Substitutions in a minibinder against a dehydratase small subunit

The starting design is a helical minibinder of 75 residues that rests its second and third helices against the small subunit of 3-isopropylmalate/(R)-2-methylmalate dehydratase from Bacillota.

Starting design: MTEIEKKFIEGLAEARKETTKEGYIDALNELILEWLERLKKLEKNEEDEEVMKQADEAFQHILILAVDRDKVIKQ

Target: MEFKGKVYKYGKNVDTDVIIPARCLTTKVESELAKHCMEDIDSEFASTVEDGDIIMGDTNFGCGSSREQAVIAIRGSKVRLVAAKSFARIFYRNCVNNGICPLEIGDDLYDRINHKDVVSFNITTGKCRNHTTGEDLAFEPMTGRVLELLQDGGIIESVRKEMAEKA

Predicted complex (target, then binder):
């Protein structure tokens, strides 16, 4: 399972208020939430993000108050991979539930990818290529039940697909 | 045995009463939706570590149900 796009690189403790401001929580509409994704730390994210682009963070990504809308905003931006050194517990689960890959990365990989670099991640093999610098990098591959469900588009979508096919 | 674990075992036992493949898949999907709702409710108490441990268990149960459903689909 491979992801490729521009990397939007952020630091430590990117909390759910940063990902989706509290003032935007009056809706759960994905396209409306996406308009404000990352708005408080990167005013250019929502207007420049493209399908398949990647969010990258340092430690404790998705900390603070738990909000499913944070992950819905990321999904609405057409991002499918969030790579970080570590994730807040509830944010990680919300990612898997909603079909966003929460990939753990090491210090070396984080340090060798710059904001807006074009990067590919193969989460099955643990191979990463920085297409902007020409470097080949590595990370711990994703395995097991989480990988299988992300390949289905996440837990919620897998149920919806099965129920729609029944009809 | 925790209350969460007891409810999981009981729900799975009820789903296993289905006599058709399609009926079992439907029951597993209904269980997944039920457990997703339970997880969401538990996560509203994010500052309570004991409740967050229950949320971790609920998440693992959802993963098990979804993988088991997918195995049945492939049979």
């Amino acid at each position: 399972m491979e992801f490729k796009g521009k990397v939007y690189k952020y630091g430590k403790n990117v909390d759910t208020d940063v990902i989706i401001p509290a003032r935007c929580l009056t809706t759960k509409v994905e396209s409306e939430l996406a308009k404000h994704c990352m708005e408080d730390i990167d005013s250019e994210f929502a207007s420049t993000v493209e399908d398949g682009d990647i969010i990258m963070g340092d430690t404790n990504f998705g900390c603070g108050s738990s909000r499913e809308q944070a992950v819905i905003a990321i999904r609405g931006s057409k991002v499918r991979l969030v790579a970080a050194k570590s994730f807040a517990r509830i944010f990680y689960r919300n990612c898997v539930n909603n079909g966003i890959c929460p990939l753990e990365i090491g210090d070396d990989l984080y340090d060798r990818i710059n904001h807006k670099d074009v990067v590919s991640f193969n989460i099955t093999t643990g191979k990463c290529r920085n297409h902007t610098t020409g470097e080949d990098l590595a990370f711990e591959p994703m395995t097991g039940r989480v990988l299988e469900l992300l390949q289905d588009g996440g837990i919620i979508e897998s149920v919806r697909k099965e129920m729609a096919e029944k009809a | 045995m925790t209350e969460i674990e007891k409810k999981f075992i009981e729900g799975l036992a009820e789903a296993r009463k289905e006599t058709t493949k399609e009926g079992y898949i439907d029951a597993l999907n209904e269980l997944i939706l039920e457990w997703l709702e339970r997880l969401k409710k538990l996560e509203k108490n994010e500052e309570d570590e004991e409740v967050m441990k229950q949320a971790d268990e609920a998440f693992q149960h959802i993963l098990i149900l979804a993988v088991d459903r997918d195995k049945v689909i492939k049979q």

All structures and binding changes described here are computational predictions, not experimental observations.

On binder helix 2, Ile32, Leu33 and Leu36 cover a nonpolar patch formed by target Ile155, Ile156, Val159 and Met163. On helix 3, Phe59 lies against target Arg93 and Val96, and Leu63 against target Arg145 and Leu149. Binder Glu43, Glu49 and Asp56 form salt bridges in the basic patch of target Arg89 and Arg93. Each round makes substitutions in the best design so far, called the reference, and is compared with it.

Round 1. What does L33H/L39M, in helix 2, do to the starting design? Prediction: Binding is reduced, and the starting design remains the reference. Leu33 touches target Val159 and Met163, whereas His33 keeps only Met163. Met39 merely grazes target Arg93, on which Leu39 rests, and binder Asp26 loses its salt bridge to target Lys166. Polar histidine probably suits the nonpolar patch poorly, though either substitution could be responsible.

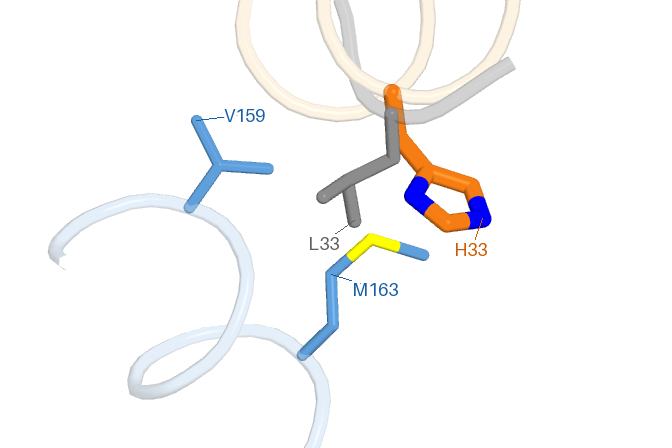
L33H is shown with target Val159 and Met163, the old side chain in gray, the new one in orange and the target residues in blue. Here and below, any dashes link polar atoms that lie close in one sampled model; a bond that most other predictions lack is treated as absent in the text.

Round 2. How does A66G, in helix 3, affect binding? Prediction: Binding is improved, and this variant becomes the reference. Ala66 sits against target Leu149, while Gly66 only brushes Leu149 and Ile155. Binder Asn29, Glu46 and Leu63 gain contacts with target Met163, Ile90 and Val146, respectively, although Ile62 leaves target Ile155. Glycine usually costs helix stability, but removing the methyl group may let the surrounding surface settle better.

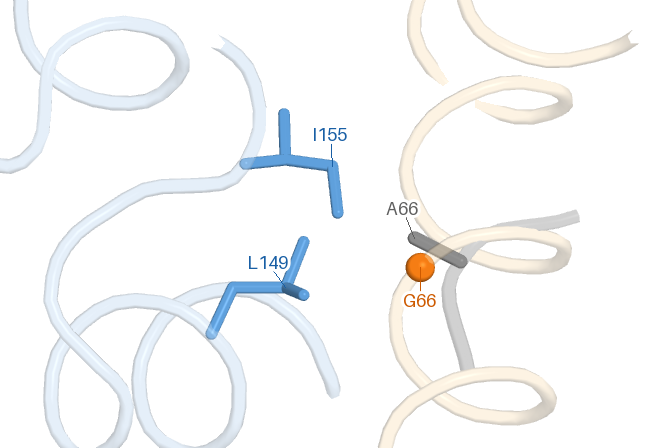
A66G is shown with target Leu149 and Ile155.

Round 3. What follows from I32V/E46L, in helix 2 and the loop after it? Prediction: Binding is greatly reduced, and the pair is dropped. In the reference, Ile32 contacts target Ile155 and Val159, and Glu46 contacts target Ile90. The variant cannot be placed reliably, so its contacts are unknown. Valine may be too short for the patch, or leucine may suit the basic surroundings less well than glutamate.

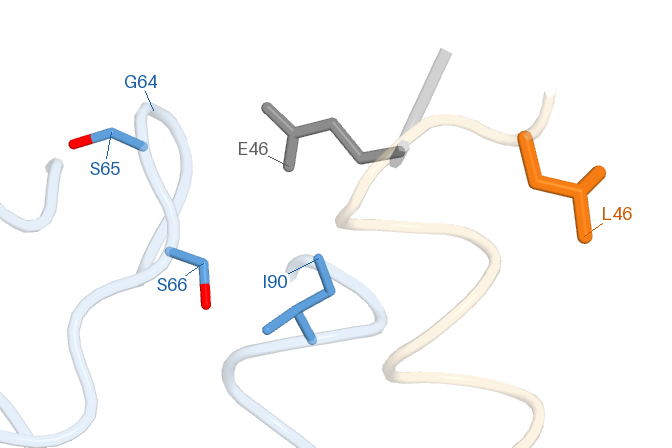
E46L is overlaid on the reference pose beside target Gly64, Ser65, Ser66 and Ile90.

Round 4. What happens with L36Y/D70N, in helices 2 and 3? Prediction: The pair is expected to be beneficial and is carried forward. Tyr36 keeps leucine's contact with target Ile156, reaches Asn97 and hydrogen bonds to Glu68. Asp70 places a negative charge beside target Asp152, whereas neutral Asn70 forms a hydrogen bond with it. Both plausibly help, one by spanning nonpolar and polar surface and the other by relieving repulsion, but their shares cannot be separated.

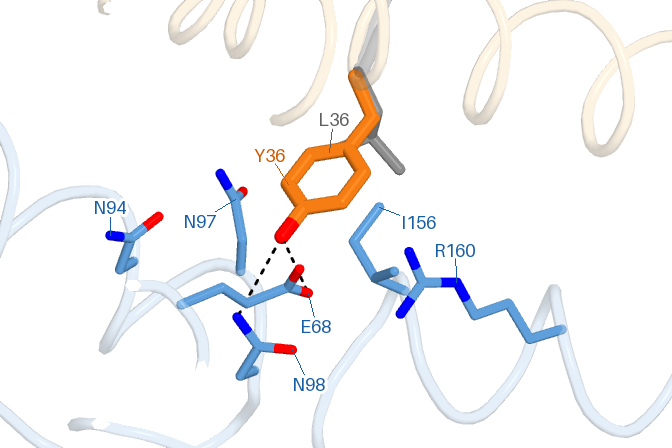
L36Y is shown among target Glu68, Asn94, Asn97, Asn98, Ile156 and Arg160.

Round 5. How does Y36W/D56S, in the same helices, fare? Prediction: Binding is sharply reduced, and the reference stands. Tyr36 hydrogen bonds to target Glu68 and Asp56 pairs with target Arg93, but no dependable arrangement emerges for the variant. Tryptophan is bulkier and lacks the hydroxyl, and serine cannot form a salt bridge, so either could account for the loss.

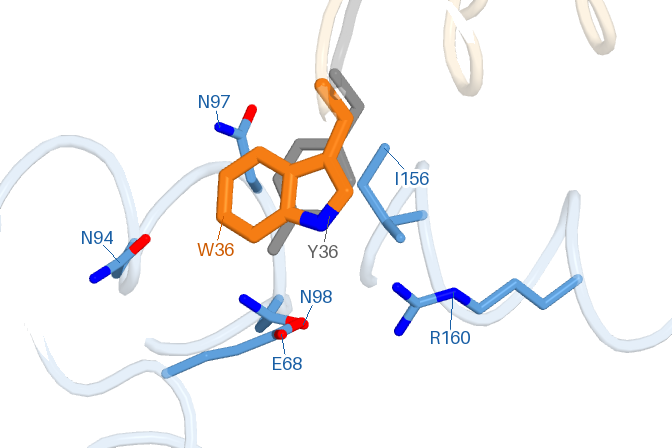
Y36W is overlaid on the reference pose near target Glu68, Asn97 and Ile156.

Round 6. What is the effect of E49F, early in helix 3? Prediction: It is computed to be strongly deleterious and is discarded. Glu49 forms a salt bridge with target Arg89, while the position of the Phe49 variant is uncertain. Since this substitution comes alone, the loss belongs to it, perhaps because an uncharged ring cannot replace an acid beside the target's arginines.

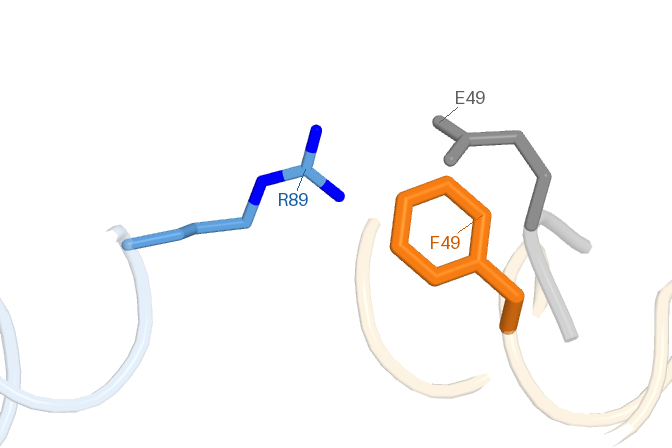
E49F is overlaid on the reference pose beside target Arg89.

Round 7. What comes of K7I/K71R, in helices 1 and 3? Prediction: Binding is improved, and both substitutions enter the reference. Neither Lys7 nor Ile7 makes lasting contact with the target. Lys71 scarcely reaches target Glu148, whereas Arg71 forms a salt bridge with it, and binder Glu43 now also packs against target Arg93. Arginine's longer reach is the likelier explanation, although an indirect effect of Ile7 remains possible.

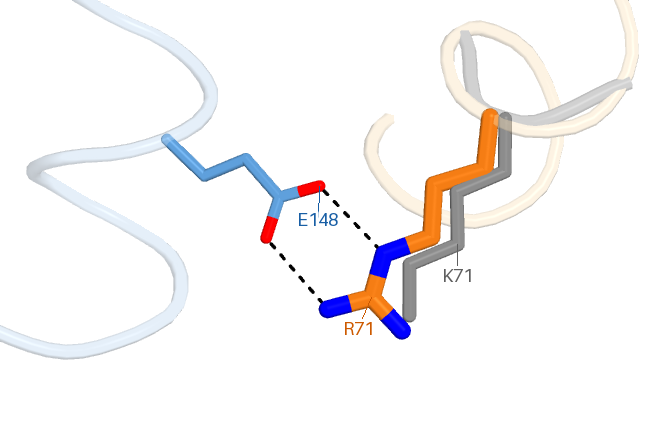
K71R is shown with target Glu148.

Round 8. How does the design respond to M52L/V67L, in helix 3? Prediction: Binding is reduced, so neither is kept. Leu52 touches target Arg89 as methionine does, and Leu67 keeps valine's partners, target Arg145, Glu148 and Leu149. These contacts do not explain the result. Elsewhere, binder Gln60 gains a hydrogen bond to target Arg145, but Glu22 loses its salt bridge to target Lys166 and Phe59 leaves target Tyr92, suggesting a shifted fit.

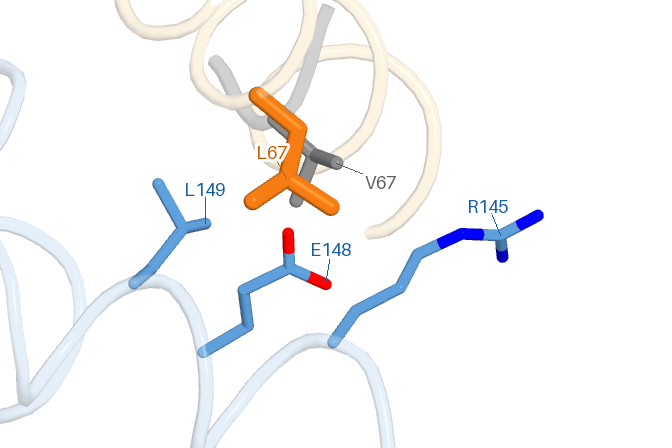
V67L is shown with target Arg145, Glu148 and Leu149.

Round 9. What does R69I do in helix 3? Prediction: It is expected to be very harmful, and Arg69 stays. The arginine lies along target Ile155 and Val159 and forms a salt bridge with Glu162. The variant has no trustworthy placement. Isoleucine is nonpolar but short and uncharged, so it presumably cannot serve both the patch and the acid beside it.

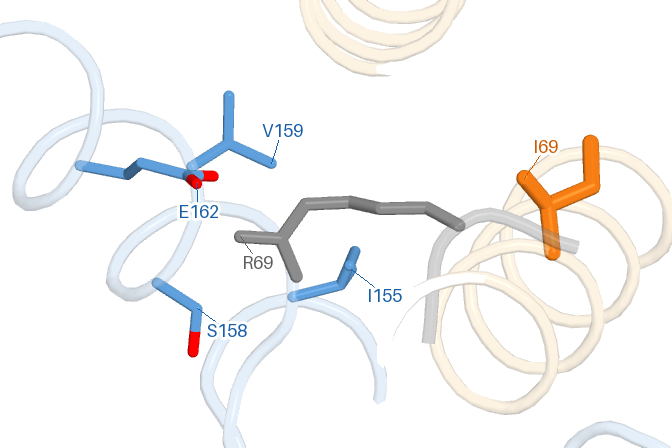
R69I is overlaid on the reference pose beside target Ile155, Ser158, Val159 and Glu162.

Round 10. What about I64A/K74H, also in helix 3? Prediction: Binding is greatly reduced, and the pair is set aside. Ile64 leans on target Arg145 and Lys74 pairs with target Asp152, while the variant's contacts cannot be assigned. Alanine offers less packing surface, and histidine is shorter than lysine and mostly neutral, so either loss may matter.

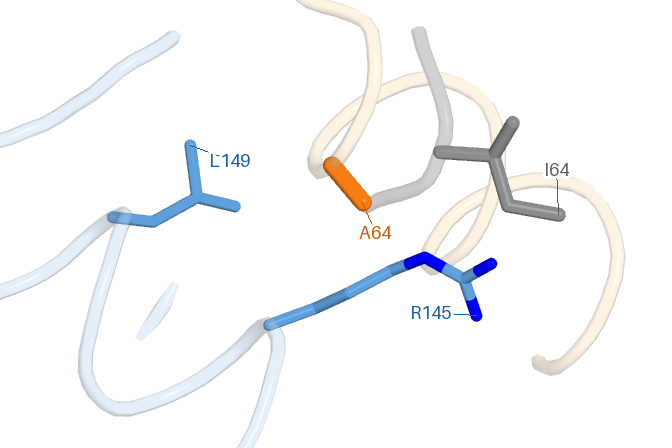
I64A is overlaid on the reference pose beside target Arg145 and Leu149.

Round 11. What results from I25N/I64Y, in helices 2 and 3? Prediction: The pair is modelled as strongly deleterious and is not retained. Ile25 only skims target Glu162, and Ile64 contacts target Arg145. The variant's binding geometry is unresolved. Tyrosine may crowd position 64, or asparagine may destabilize helix 2, but neither is tested alone.

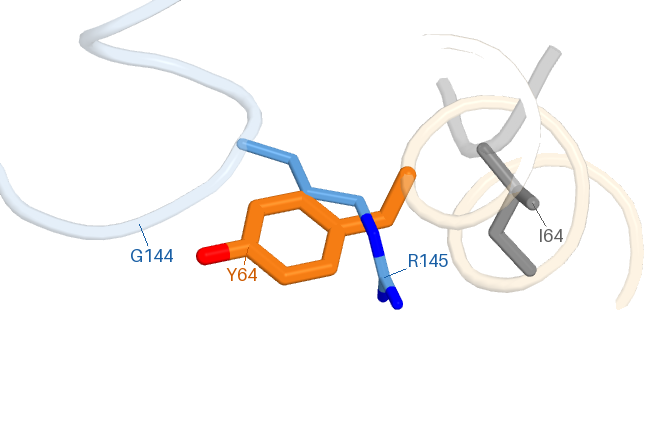
I64Y is overlaid on the reference pose beside target Gly144 and Arg145.

Round 12. How does D56E/R69K, in helix 3, compare with the reference? Prediction: Binding is much reduced, and the reference holds. Asp56 pairs with target Arg93, and Arg69 with target Glu162. Both charges are preserved, yet the variant finds no convincing position. This suggests that side-chain length or shape matters at one or both sites.

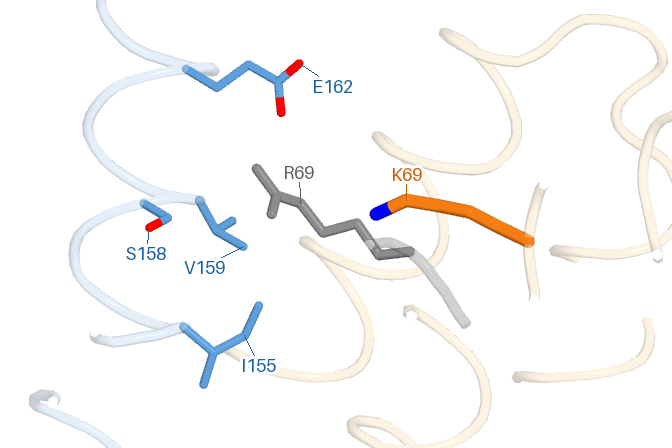
R69K is overlaid on the reference pose beside target Ile155, Ser158, Val159 and Glu162.

Round 13. What changes with L39Y/R71N, in helices 2 and 3? Prediction: The pair is expected to be harmful and is dropped. Tyr39 keeps leucine's contact with target Arg93 and adds a hydrogen bond, but binder Glu43 loses its salt bridge to that arginine and bonds to target Ser66 instead. Asn71 gives up the bridge to target Glu148. The new hydrogen bonds may not make up for the lost charge pairs.

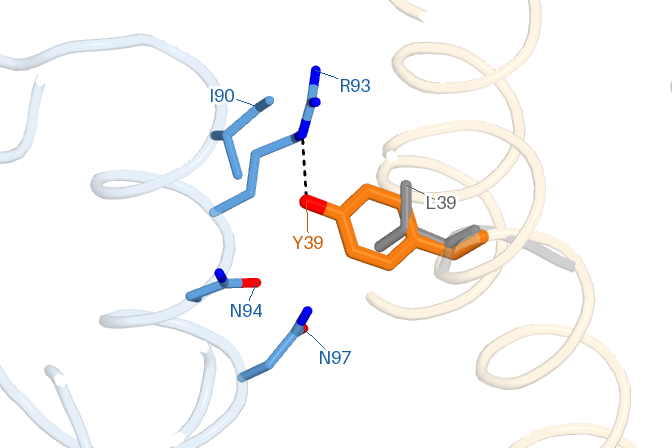
L39Y is shown with target Ile90, Arg93, Asn94 and Asn97.

Round 14. What does the charge reversal K40D do in helix 2? Prediction: Binding is reduced, and Lys40 stays. Lys40 sits near the like charge of target Arg160, but Asp40 forms no bridge to it and only grazes target Ser66. Binder Glu43 stops packing against target Arg93, while Arg69 gains a hydrogen bond to target Ser158. The contacts offer no clear explanation.

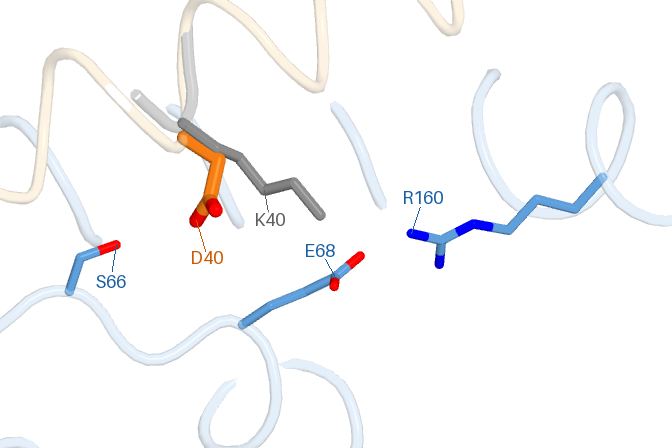
K40D is shown with target Ser66, Glu68 and Arg160.

Round 15. What happens when Y36L/R71K restores the starting residues at these positions? Prediction: Binding is reduced, so Tyr36 and Arg71 remain. Leu36 still touches target Ile156 but loses Asn97 and the hydrogen bond to Glu68, and Lys71 hardly meets target Glu148. Salt bridges from binder Glu22 to target Lys166 and from Glu46 to target Arg93 also disappear. The extra polar reach seems to matter at one or both positions.

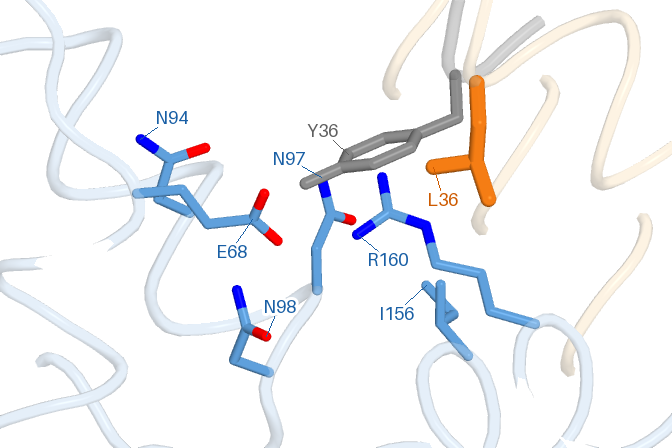
Y36L is shown among target Glu68, Asn94, Asn97, Asn98, Ile156 and Arg160.

Round 16. What is the effect of K40R/N70Y, in helices 2 and 3? Prediction: Binding is severely reduced, and neither is adopted. Lys40 lies near target Arg160 and Asn70 hydrogen bonds to target Asp152, whereas the variant cannot be positioned with confidence. Arginine retains the like charge and tyrosine may be too large to replace asparagine, but the cause remains uncertain.

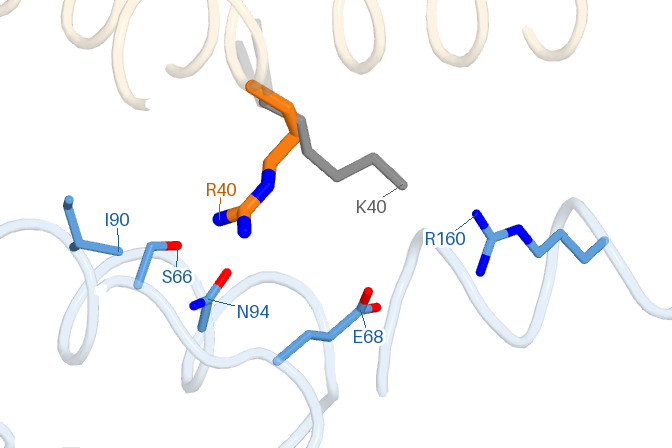
K40R is overlaid on the reference pose near target Ser66, Glu68 and Arg160.

The best design overall comes from round 7 and carries K7I/L36Y/A66G/D70N/K71R. Its predicted binding is greatly improved over the start, and its interface is modelled with confidence.

Final design: MTEIEKIFIEGLAEARKETTKEGYIDALNELILEWYERLKKLEKNEEDEEVMKQADEAFQHILILGVDRNRVIKQ

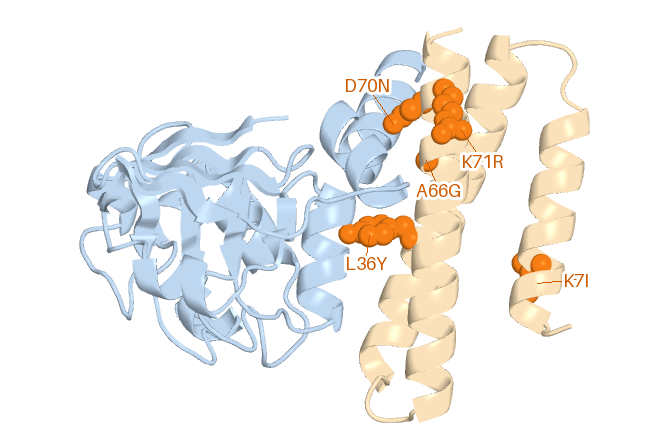
The final complex is shown with the target in pale blue, the binder in pale orange and the side chains that differ from the start as orange spheres.

What does this target want from a binder? The predictions favor a nonpolar center bordered by well-matched polar groups. Binder Ile32 and Leu33 cover the patch around target Val159, aromatic Phe59 lies on target Tyr92, Arg93, Val96 and Asn97, and Leu63, Ile64 and Val67 meet the surface around target Arg145 and Leu149. Glycine is preferred to alanine at binder position 66.

Around that center, the predictions favor acids at binder positions 43, 46 and 56, facing target Arg93. Glu49 is also worth keeping, although its bridge to target Arg89 is absent from the final model. Target Glu68 is matched by Tyr36, target Asp152 by Asn70 and Lys74, target Glu148 by Arg71 and target Glu162 by Arg69.

The clearest things to avoid are Phe49, Ile69 and, less severely, Asp40, each predicted to be harmful alone. Paired substitutions argue more tentatively against putting polar residues in the nonpolar center, resizing positions 36, 64 and 70, and assuming that side chains of the same charge are interchangeable.